Designing a nanobody against the chaperone LcrH/SycD

The surface this nanobody covers on LcrH/SycD, a bacterial type III secretion chaperone, is mostly helical. It runs from a tyrosine-rich patch, past a loop bearing serine and aspartate, to a more polar stretch near the C-terminus. All structures and binding effects here come from computation, and none has been measured.

Target: MNTTQSSLDDQEIQAIVKAMQNGASISDVANMSEEVLEGLYSLGYNLYTSGNFSDAEIIFQSLCLYKHSEVRFWMGLAGCRQANGNLQGAVDAYSMAGVASGLSDPSPFLYAANCYIKMGDKENAVGALKGLLTMGEESNAAHAQCRDKAKELLKMLESKA

Starting nanobody: QVQLQESGGGLVQAGGSLRLSCAASGNIRNIKSMGWYRQAPGKEREFVASIAPFGITDYADSVKGRFTISRDNAKNTVYLQMNSLKPEDTAVYYCAVERYLSAGSSGTYQYWGQGTQVTVSS

This is the structural model for those sequences.
Amino acid sequence: MNTTQSSLDDQEIQAIVKAMQNGASISDVANMSEEVLEGLYSLGYNLYTSGNFSDAEIIFQSLCLYKHSEVRFWMGLAGCRQANGNLQGAVDAYSMAGVASGLSDPSPFLYAANCYIKMGDKENAVGALKGLLTMGEESNAAHAQCRDKAKELLKMLESKA
Amino acid sequence: QVQLQESGGGLVQAGGSLRLSCAASGNIRNIKSMGWYRQAPGKEREFVASIAPFGITDYADSVKGRFTISRDNAKNTVYLQMNSLKPEDTAVYYCAVERYLSAGSSGTYQYWGQGTQVTVSS
Repeated sequence: MNTTQSSLDDQEIQAIVKAMQNGASISDVANMSEEVLEGLYSLGYNLYTSGNFSDAEIIFQSLCLYKHSEVRFWMGLAGCRQANGNLQGAVDAYSMAGVASGLSDPSPFLYAANCYIKMGDKENAVGALKGLLTMGEESNAAHAQCRDKAKELLKMLESKA
Repeated sequence: QVQLQESGGGLVQAGGSLRLSCAASGNIRNIKSMGWYRQAPGKEREFVASIAPFGITDYADSVKGRFTISRDNAKNTVYLQMNSLKPEDTAVYYCAVERYLSAGSSGTYQYWGQGTQVTVSS
């Protein structure tokens, strides 16, 4: 049964997922519509929220390969890797999300810093936090909150020296 | 363009509860985060809570344990359940939505609702 998020039915989506799992490149379907990409994104999102992080990761990895400029695809991949305990892989994907945003969105680097903290990598955590303080718009409240959180984390990290 | 409609504000006695709703409509495909901010008379607007994709939440210290943010992706609606309300929670509460920023993009990436008044009497 189709949902409002996609014109593809469940069987078509499952066939695409099976092809991706078997190594087919999403680039082999170079004219994929925005509706197909939205449907795959929704599937990856639902798999993640159901706790199926491994299958969600496959979906987001393929989406990133098809359209590497989409910030949300890299964020989804990073989230799946983080949930699977692959913290370095999550940091790499958060960094790619930052690049896809033109290094103007501070939030991917806050998430990367949290991963570095969990890894015990204080030096890279501090670097990511300091870097994001120069990002974003001053008048954007979400960017400001992100920078404020970074300042709090820096204070905690540097006071434990 | 994203349009936001808040509801659920009102007058409540201290210790009571309220639930705010904010429905997003318009160009909603690239929504990154949804959140709540508040502004009390004579004070600057302050962060209350946010929810990012995949259910990642954040809260101001002053509301942790009392407020819960949640998101219904099918309805593109964010909720703020406010329990154990105190007079200092009195403020206009604003829903905010942020879209993902892509390199080379132009346009508005942050949207605000009109606000809903919450008044907590002692």

Numbering is sequential along each chain and follows no antibody scheme. Mutations are always in the binder, and target residues are marked as such. Each step is compared with the reference, the best design so far.

Problem 1. In the binder's CDR1, K32 forms a salt bridge with target D105 and a hydrogen bond with target S107. In CDR2, F54 lies against target Y45, Y48, F60 and G76. True or false: K32R/F54S strengthens predicted binding.

Solution. False; it gets far weaker, and the model finds no reliable placement for the binder. Serine probably leaves the aromatic pocket empty, though the bulkier arginine may share the blame.

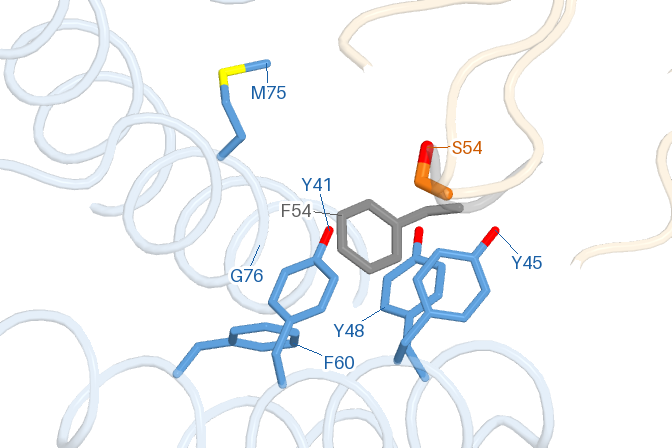
F54S overlaid on the reference pose near target Y45, Y48 and F60, with the old side chain gray, the new one orange and target residues blue. In every panel, a dashed line is a polar contact in that particular model; the text follows the consensus of the predictions, so the two can differ.

Problem 2. Binder R29, in CDR1, pairs with target E34 and bonds through its backbone to target R72. Binder A103, in CDR3, shares a backbone hydrogen bond with target A100. Would you expect R29Y/A103H to destabilise the complex?

Solution. No, predicted stability stays about the same. The binder shifts, Y29 meets target Y41, S42, Y45 and N46, and H103 only grazes the surface. New packing may offset the lost salt bridge.

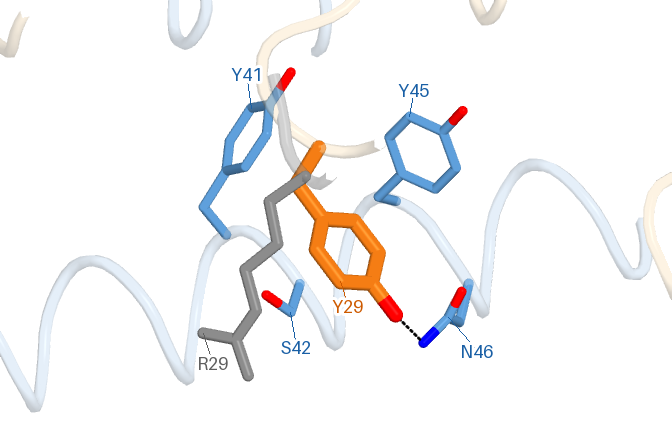
R29Y near target Y41, S42, Y45 and N46, with the old binder overlaid on the new pose.

Problem 3. Binder Y109, in CDR3, has no lasting contact with the target. Does Y109E give better predicted affinity than the reference has?

Solution. Yes, and it becomes the reference. E109 makes no lasting contact either, but the pose moves: binder F54 reaches target M75, and its backbone hydrogen bond switches from target Y45 to Y48. The benefit seems indirect, and the contacts do not reveal its cause.

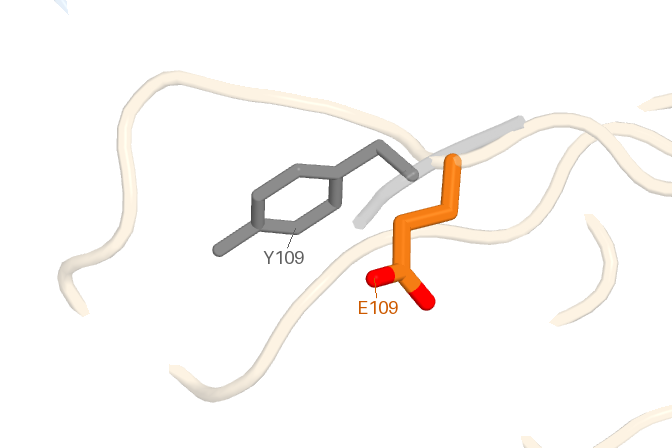
Y109E, with no target residue close enough to draw.

Problem 4. Binder N30, in CDR1, rests on and hydrogen-bonds to target R72, while F54 occupies the aromatic pocket. Could N30Q/F54R boost binding?

Solution. No, predicted binding falls sharply and the pose becomes uncertain. Burying arginine's charge in a largely nonpolar pocket is a plausible cause, but its effect is not separated from that of N30Q.

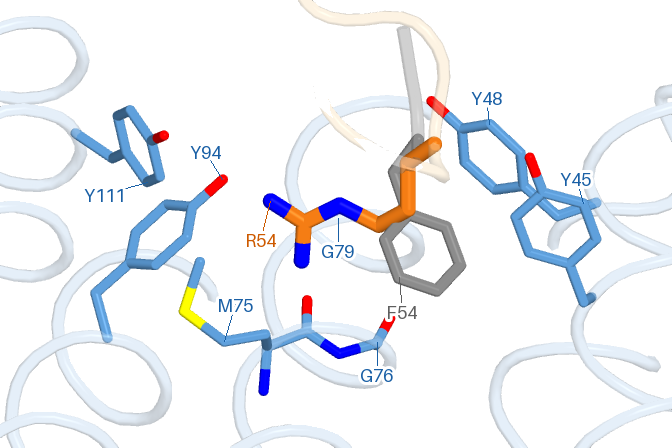
F54R overlaid on the reference pose near target Y45, Y48, M75 and Y94.

Problem 5. In CDR3, the backbone of S106 bonds to target S104, and T108 hydrogen-bonds to target N140 and H143. Does S106F/T108V show enhanced predicted affinity?

Solution. No, it is greatly diminished, with no dependable pose. Valine matches threonine's shape but lacks its hydroxyl, and phenylalanine may crowd the loop. Either could be responsible.

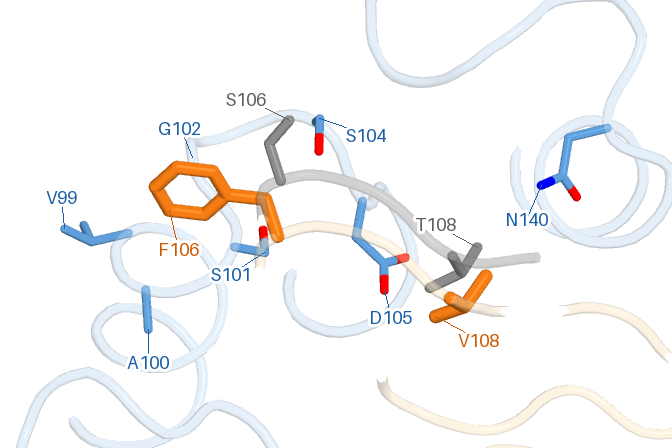
S106F/T108V near target S101, S104, D105 and N140.

Problem 6. Binder I56, in CDR2, touches target Y111, and S106 bonds to target S104. Binder Q110, in CDR3, lies on target N140 and A141 and bonds to the latter's backbone. True or false: I56P/S106A/Q110L strengthens predicted binding.

Solution. True, and all three mutations are carried forward. P56 loses steady contact, A106 skims target S101 and S104, and L110 keeps the packing without the hydrogen bond. The backbones of binder G55 and G107 now bond to target Y48 and S104, respectively. Proline may stiffen CDR2 and leucine may suit the nonpolar alanine, but no mutation can be credited alone.

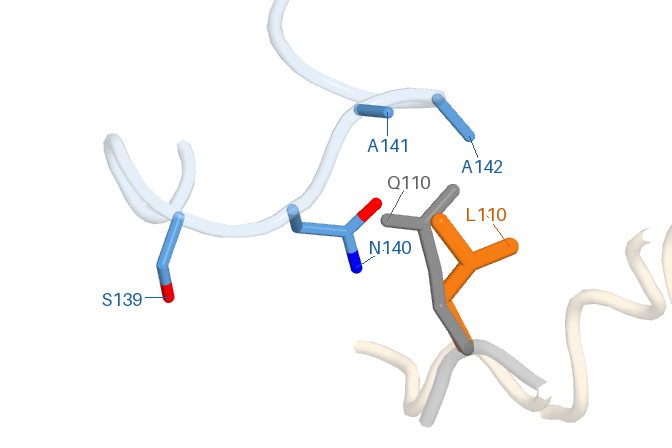
Q110L beside target N140, A141 and A142.

Problem 7. Binder N30 still hydrogen-bonds to target R72. Would you expect N30D to destabilise the complex?

Solution. No, computed stability hardly changes, so the reference stays. D30 gains a salt bridge to target R72 but sits near target E38 and E70. Attraction and repulsion probably cancel.

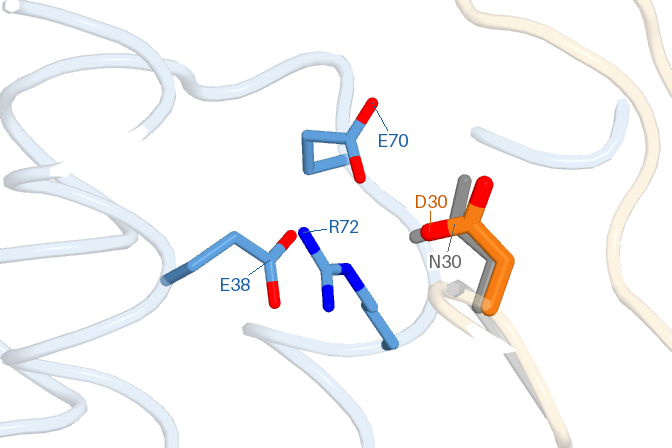
N30D among target E38, E70 and R72.

Problem 8. Binder D58, in CDR2, forms a salt bridge with target K149, while A106 makes only glancing contact. Does D58H/A106L give better predicted affinity?

Solution. No, it is poorer. L106 settles against target S101, but H58 merely brushes target Y111 and Q145, and CDR3 loses backbone bonds to target S104 and N140. The missing salt bridge is a likely cost.

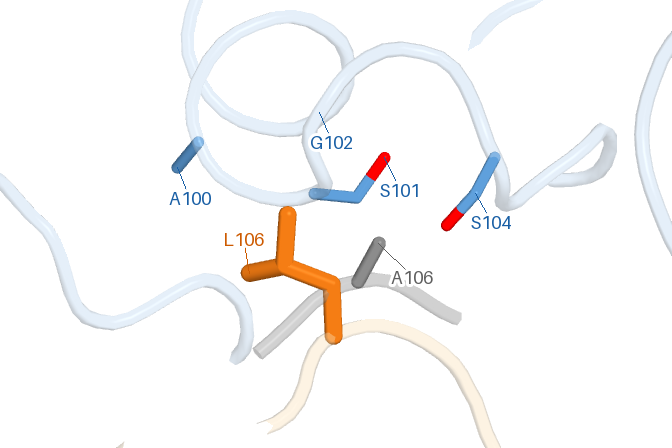
A106L beside target A100, S101, G102 and S104.

Problem 9. Binder D58 pairs with target K149, A106 skims target S101 and S104, and T108 bonds to target N140 and H143. Could D58T/A106F/T108I boost binding?

Solution. No, modelled binding drops steeply and no trustworthy pose emerges. As in step 5, position 106 gains a ring and position 108 loses its hydroxyl. That combination may be the trouble, compounded here by removing the charge at 58.

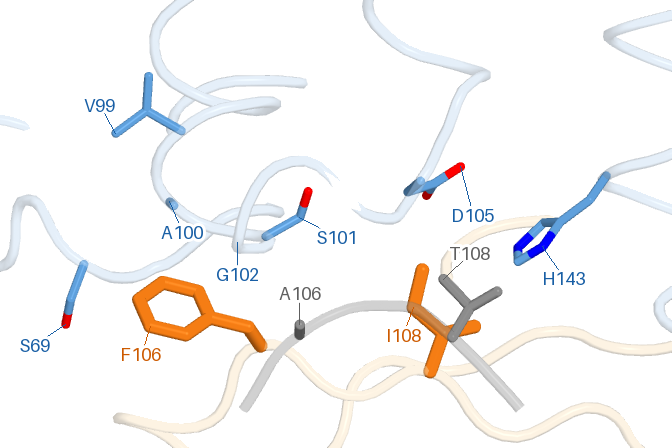
A106F/T108I near target S101, D105 and H143.

Problem 10. Binder A106 lies at the fringe of target S101 and S104. Does A106L alone show enhanced predicted affinity?

Solution. No, it is comparable, and alanine stays. Leucine packs against target S101 with no apparent benefit. This points to D58H as the main liability in step 8.

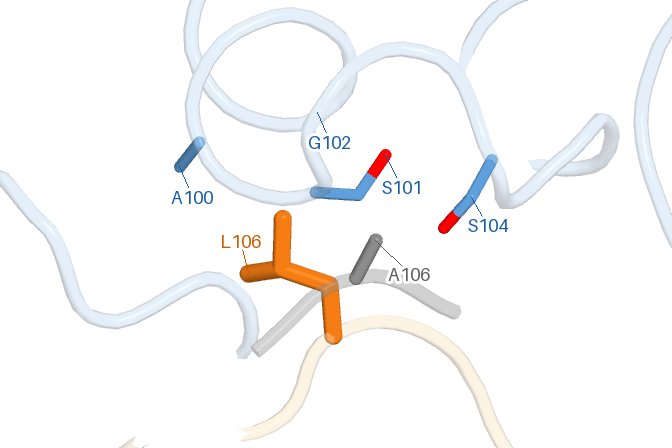
A106L near target S101, G102 and S104.

Problem 11. Binder D58 holds its salt bridge with target K149. True or false: D58E strengthens predicted binding.

Solution. False; it is essentially unchanged. The longer E58 makes only marginal contact with target K149. Since glutamate is tolerated and histidine apparently is not, negative charge may matter more than a precise salt bridge.

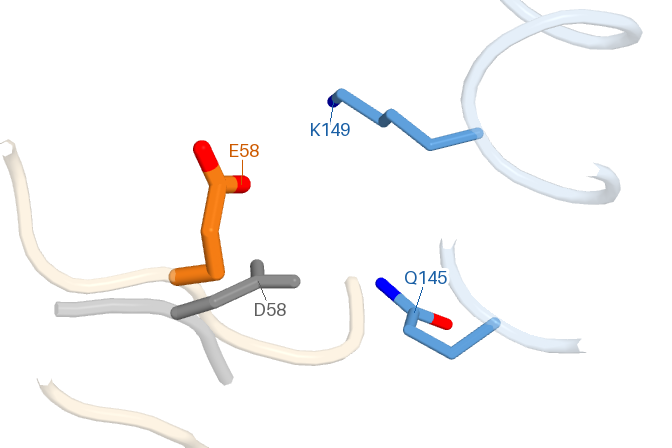
D58E beside target Q145 and K149.

Problem 12. Binder E98, in CDR3, rests on target A142, close to the like charge of target D105. Would you expect E98F to destabilise the complex?

Solution. Yes, the predicted loss is large, and the binder has no convincing pose. Although the mutation removes a possible repulsion, a rigid ring may be too bulky or too nonpolar for this spot.

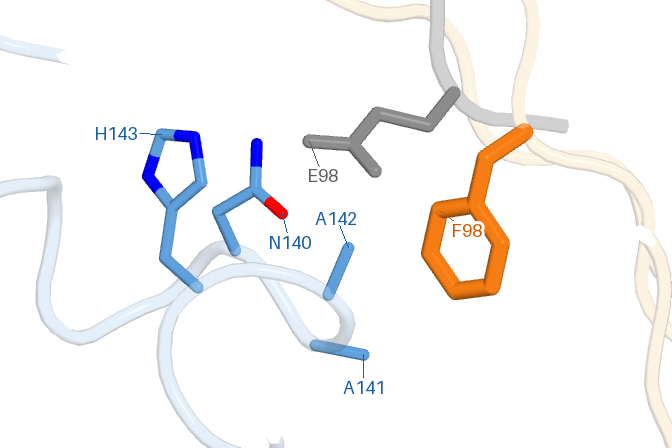
E98F near target N140, A141, A142 and H143.

Problem 13. Binder Y100, in CDR3, lies against target V71 and R72. Does Y100F give better predicted affinity?

Solution. No, it is poorer. F100 keeps the same partners, but binder G107 and T108 lose their backbone bonds to target S104 and N140. The hydroxyl may help position the loop, although its own contacts do not explain the result.

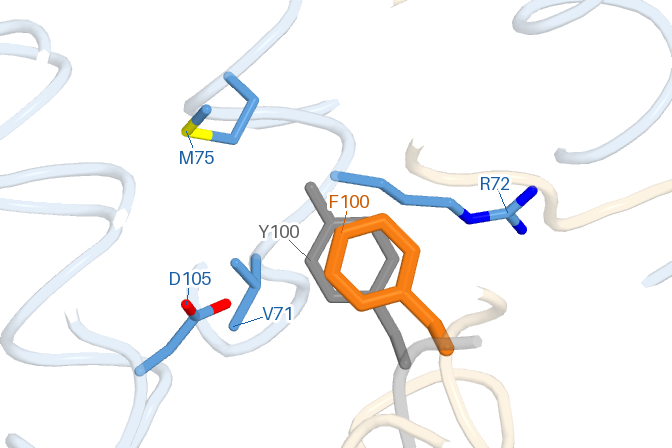
Y100F near target V71, R72, M75 and D105.

Problem 14. Binder F54 is surrounded by target Y41, Y45, Y48, F60 and G76. Could F54H boost binding?

Solution. No, it is predicted to reduce binding. H54 moves toward target M75, G79 and Y111 and hydrogen-bonds to target Y94, giving up target Y41, F60 and G76. The smaller, polar ring probably fills the pocket less well.

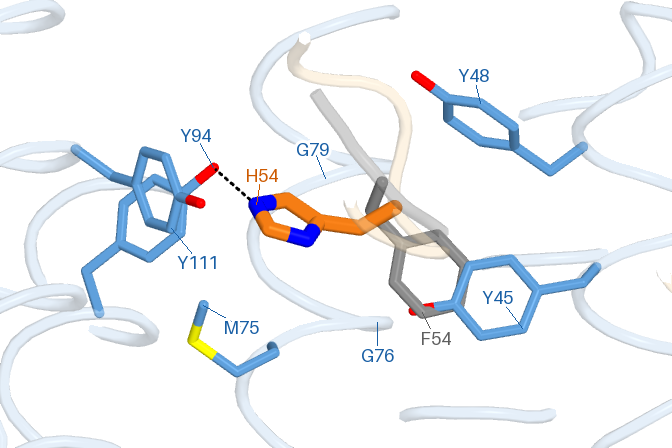
F54H among target Y45, Y48, M75, Y94 and Y111.

Problem 15. In CDR2, A52 grazes target Y111 and F54 fills the pocket. In CDR3, Y100 covers target V71 and R72. Does A52P/F54L/Y100I show enhanced predicted affinity?

Solution. No, it is much diminished. P52 still only grazes target Y111, L54 loses target Y41, and I100 loses target R72. Branched side chains may replace flat rings poorly, though proline could also distort CDR2.

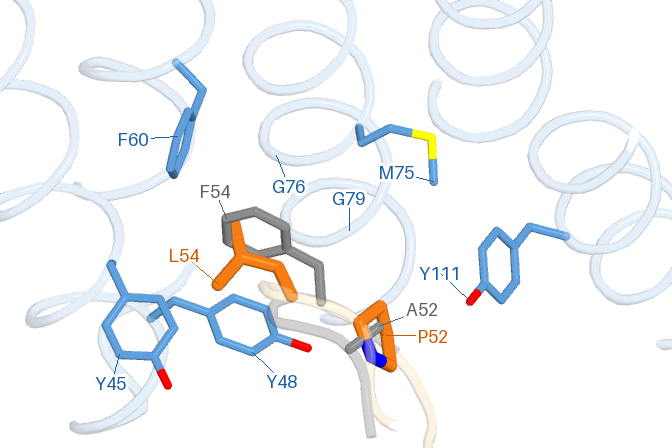
A52P/F54L near target Y45, Y48, F60 and Y111.

Problem 16. In CDR2, P53 touches target Y45, and the backbone of G55 bonds to target Y48. True or false: P53I/G55V strengthens predicted binding.

Solution. True, and the pair enters the reference. I53 spans target Y45 and Y48, V55 meets target Y111, and binder F54 trades target Y45 for M75. Added nonpolar contact around the pocket probably outweighs the lost backbone bonding, though the individual contributions are unknown.

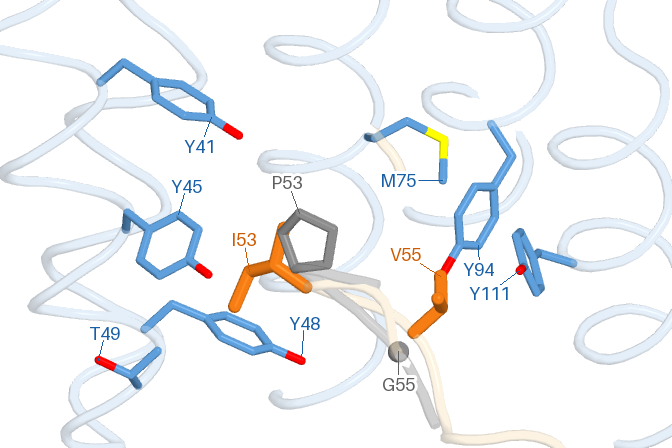
P53I/G55V near target Y45, Y48 and Y111.

Problem 17. Binder V55 now rests on target Y111. Would you expect V55I to destabilise the complex?

Solution. Yes, the model finds it less stable. I55 reaches no new partner, so its extra carbon may simply crowd the site.

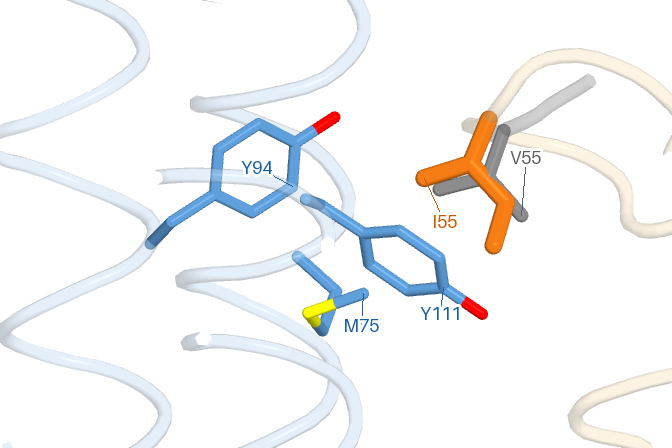
V55I beside target M75, Y94 and Y111.

Problem 18. Again starting from binder V55 on target Y111, does V55L give better predicted affinity?

Solution. No, it is poorer, even though L55 also reaches target M75 and Y94. Both larger side chains lose to valine, which suggests a size limit that extra contact cannot overcome.

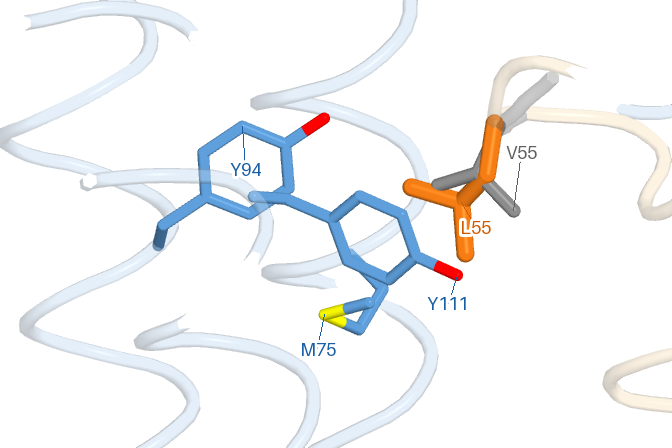
V55L among target M75, Y94 and Y111.

The best design overall comes from step 16. It carries P53I/G55V/I56P/S106A/Y109E/Q110L, has a confidently modelled interface, and is predicted to bind far better than the starting nanobody.

Final nanobody: QVQLQESGGGLVQAGGSLRLSCAASGNIRNIKSMGWYRQAPGKEREFVASIAIFVPTDYADSVKGRFTISRDNAKNTVYLQMNSLKPEDTAVYYCAVERYLSAGSAGTELYWGQGTQVTVSS

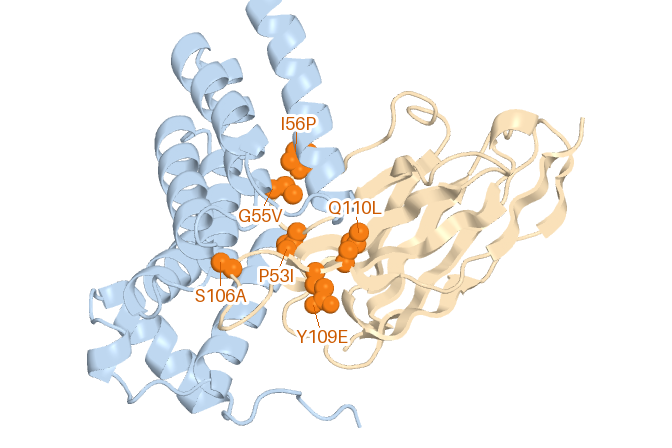
The final complex, with the target pale blue, the binder pale orange and side chains that differ from the start as orange spheres.

What does this target want from a binder? The predictions favor phenylalanine at binder position 54, in the pocket of target Y41, Y48, F60, M75 and G76. Nonpolar neighbours suit the rim: isoleucine at 53 against target Y45 and Y48, and valine at 55 against target Y111. They also favor tyrosine at 100 over target V71 and R72, glutamate at 98 by target A142, and an acidic residue at 58 facing target K149.

The favored design keeps binder K32 paired with target D105 and binder T108 bonded to target N140 and H143, though neither was changed alone. Binder Y37, L110 and W112 gather around target A141, and glutamate at 109 appears to help from outside the interface.

The predictions argue against histidine at 54 or 58, anything larger than valine at 55, phenylalanine at 98 or 100, and phenylalanine at 106 combined with a nonpolar residue at 108. An added salt bridge offers little when like charges sit beside it.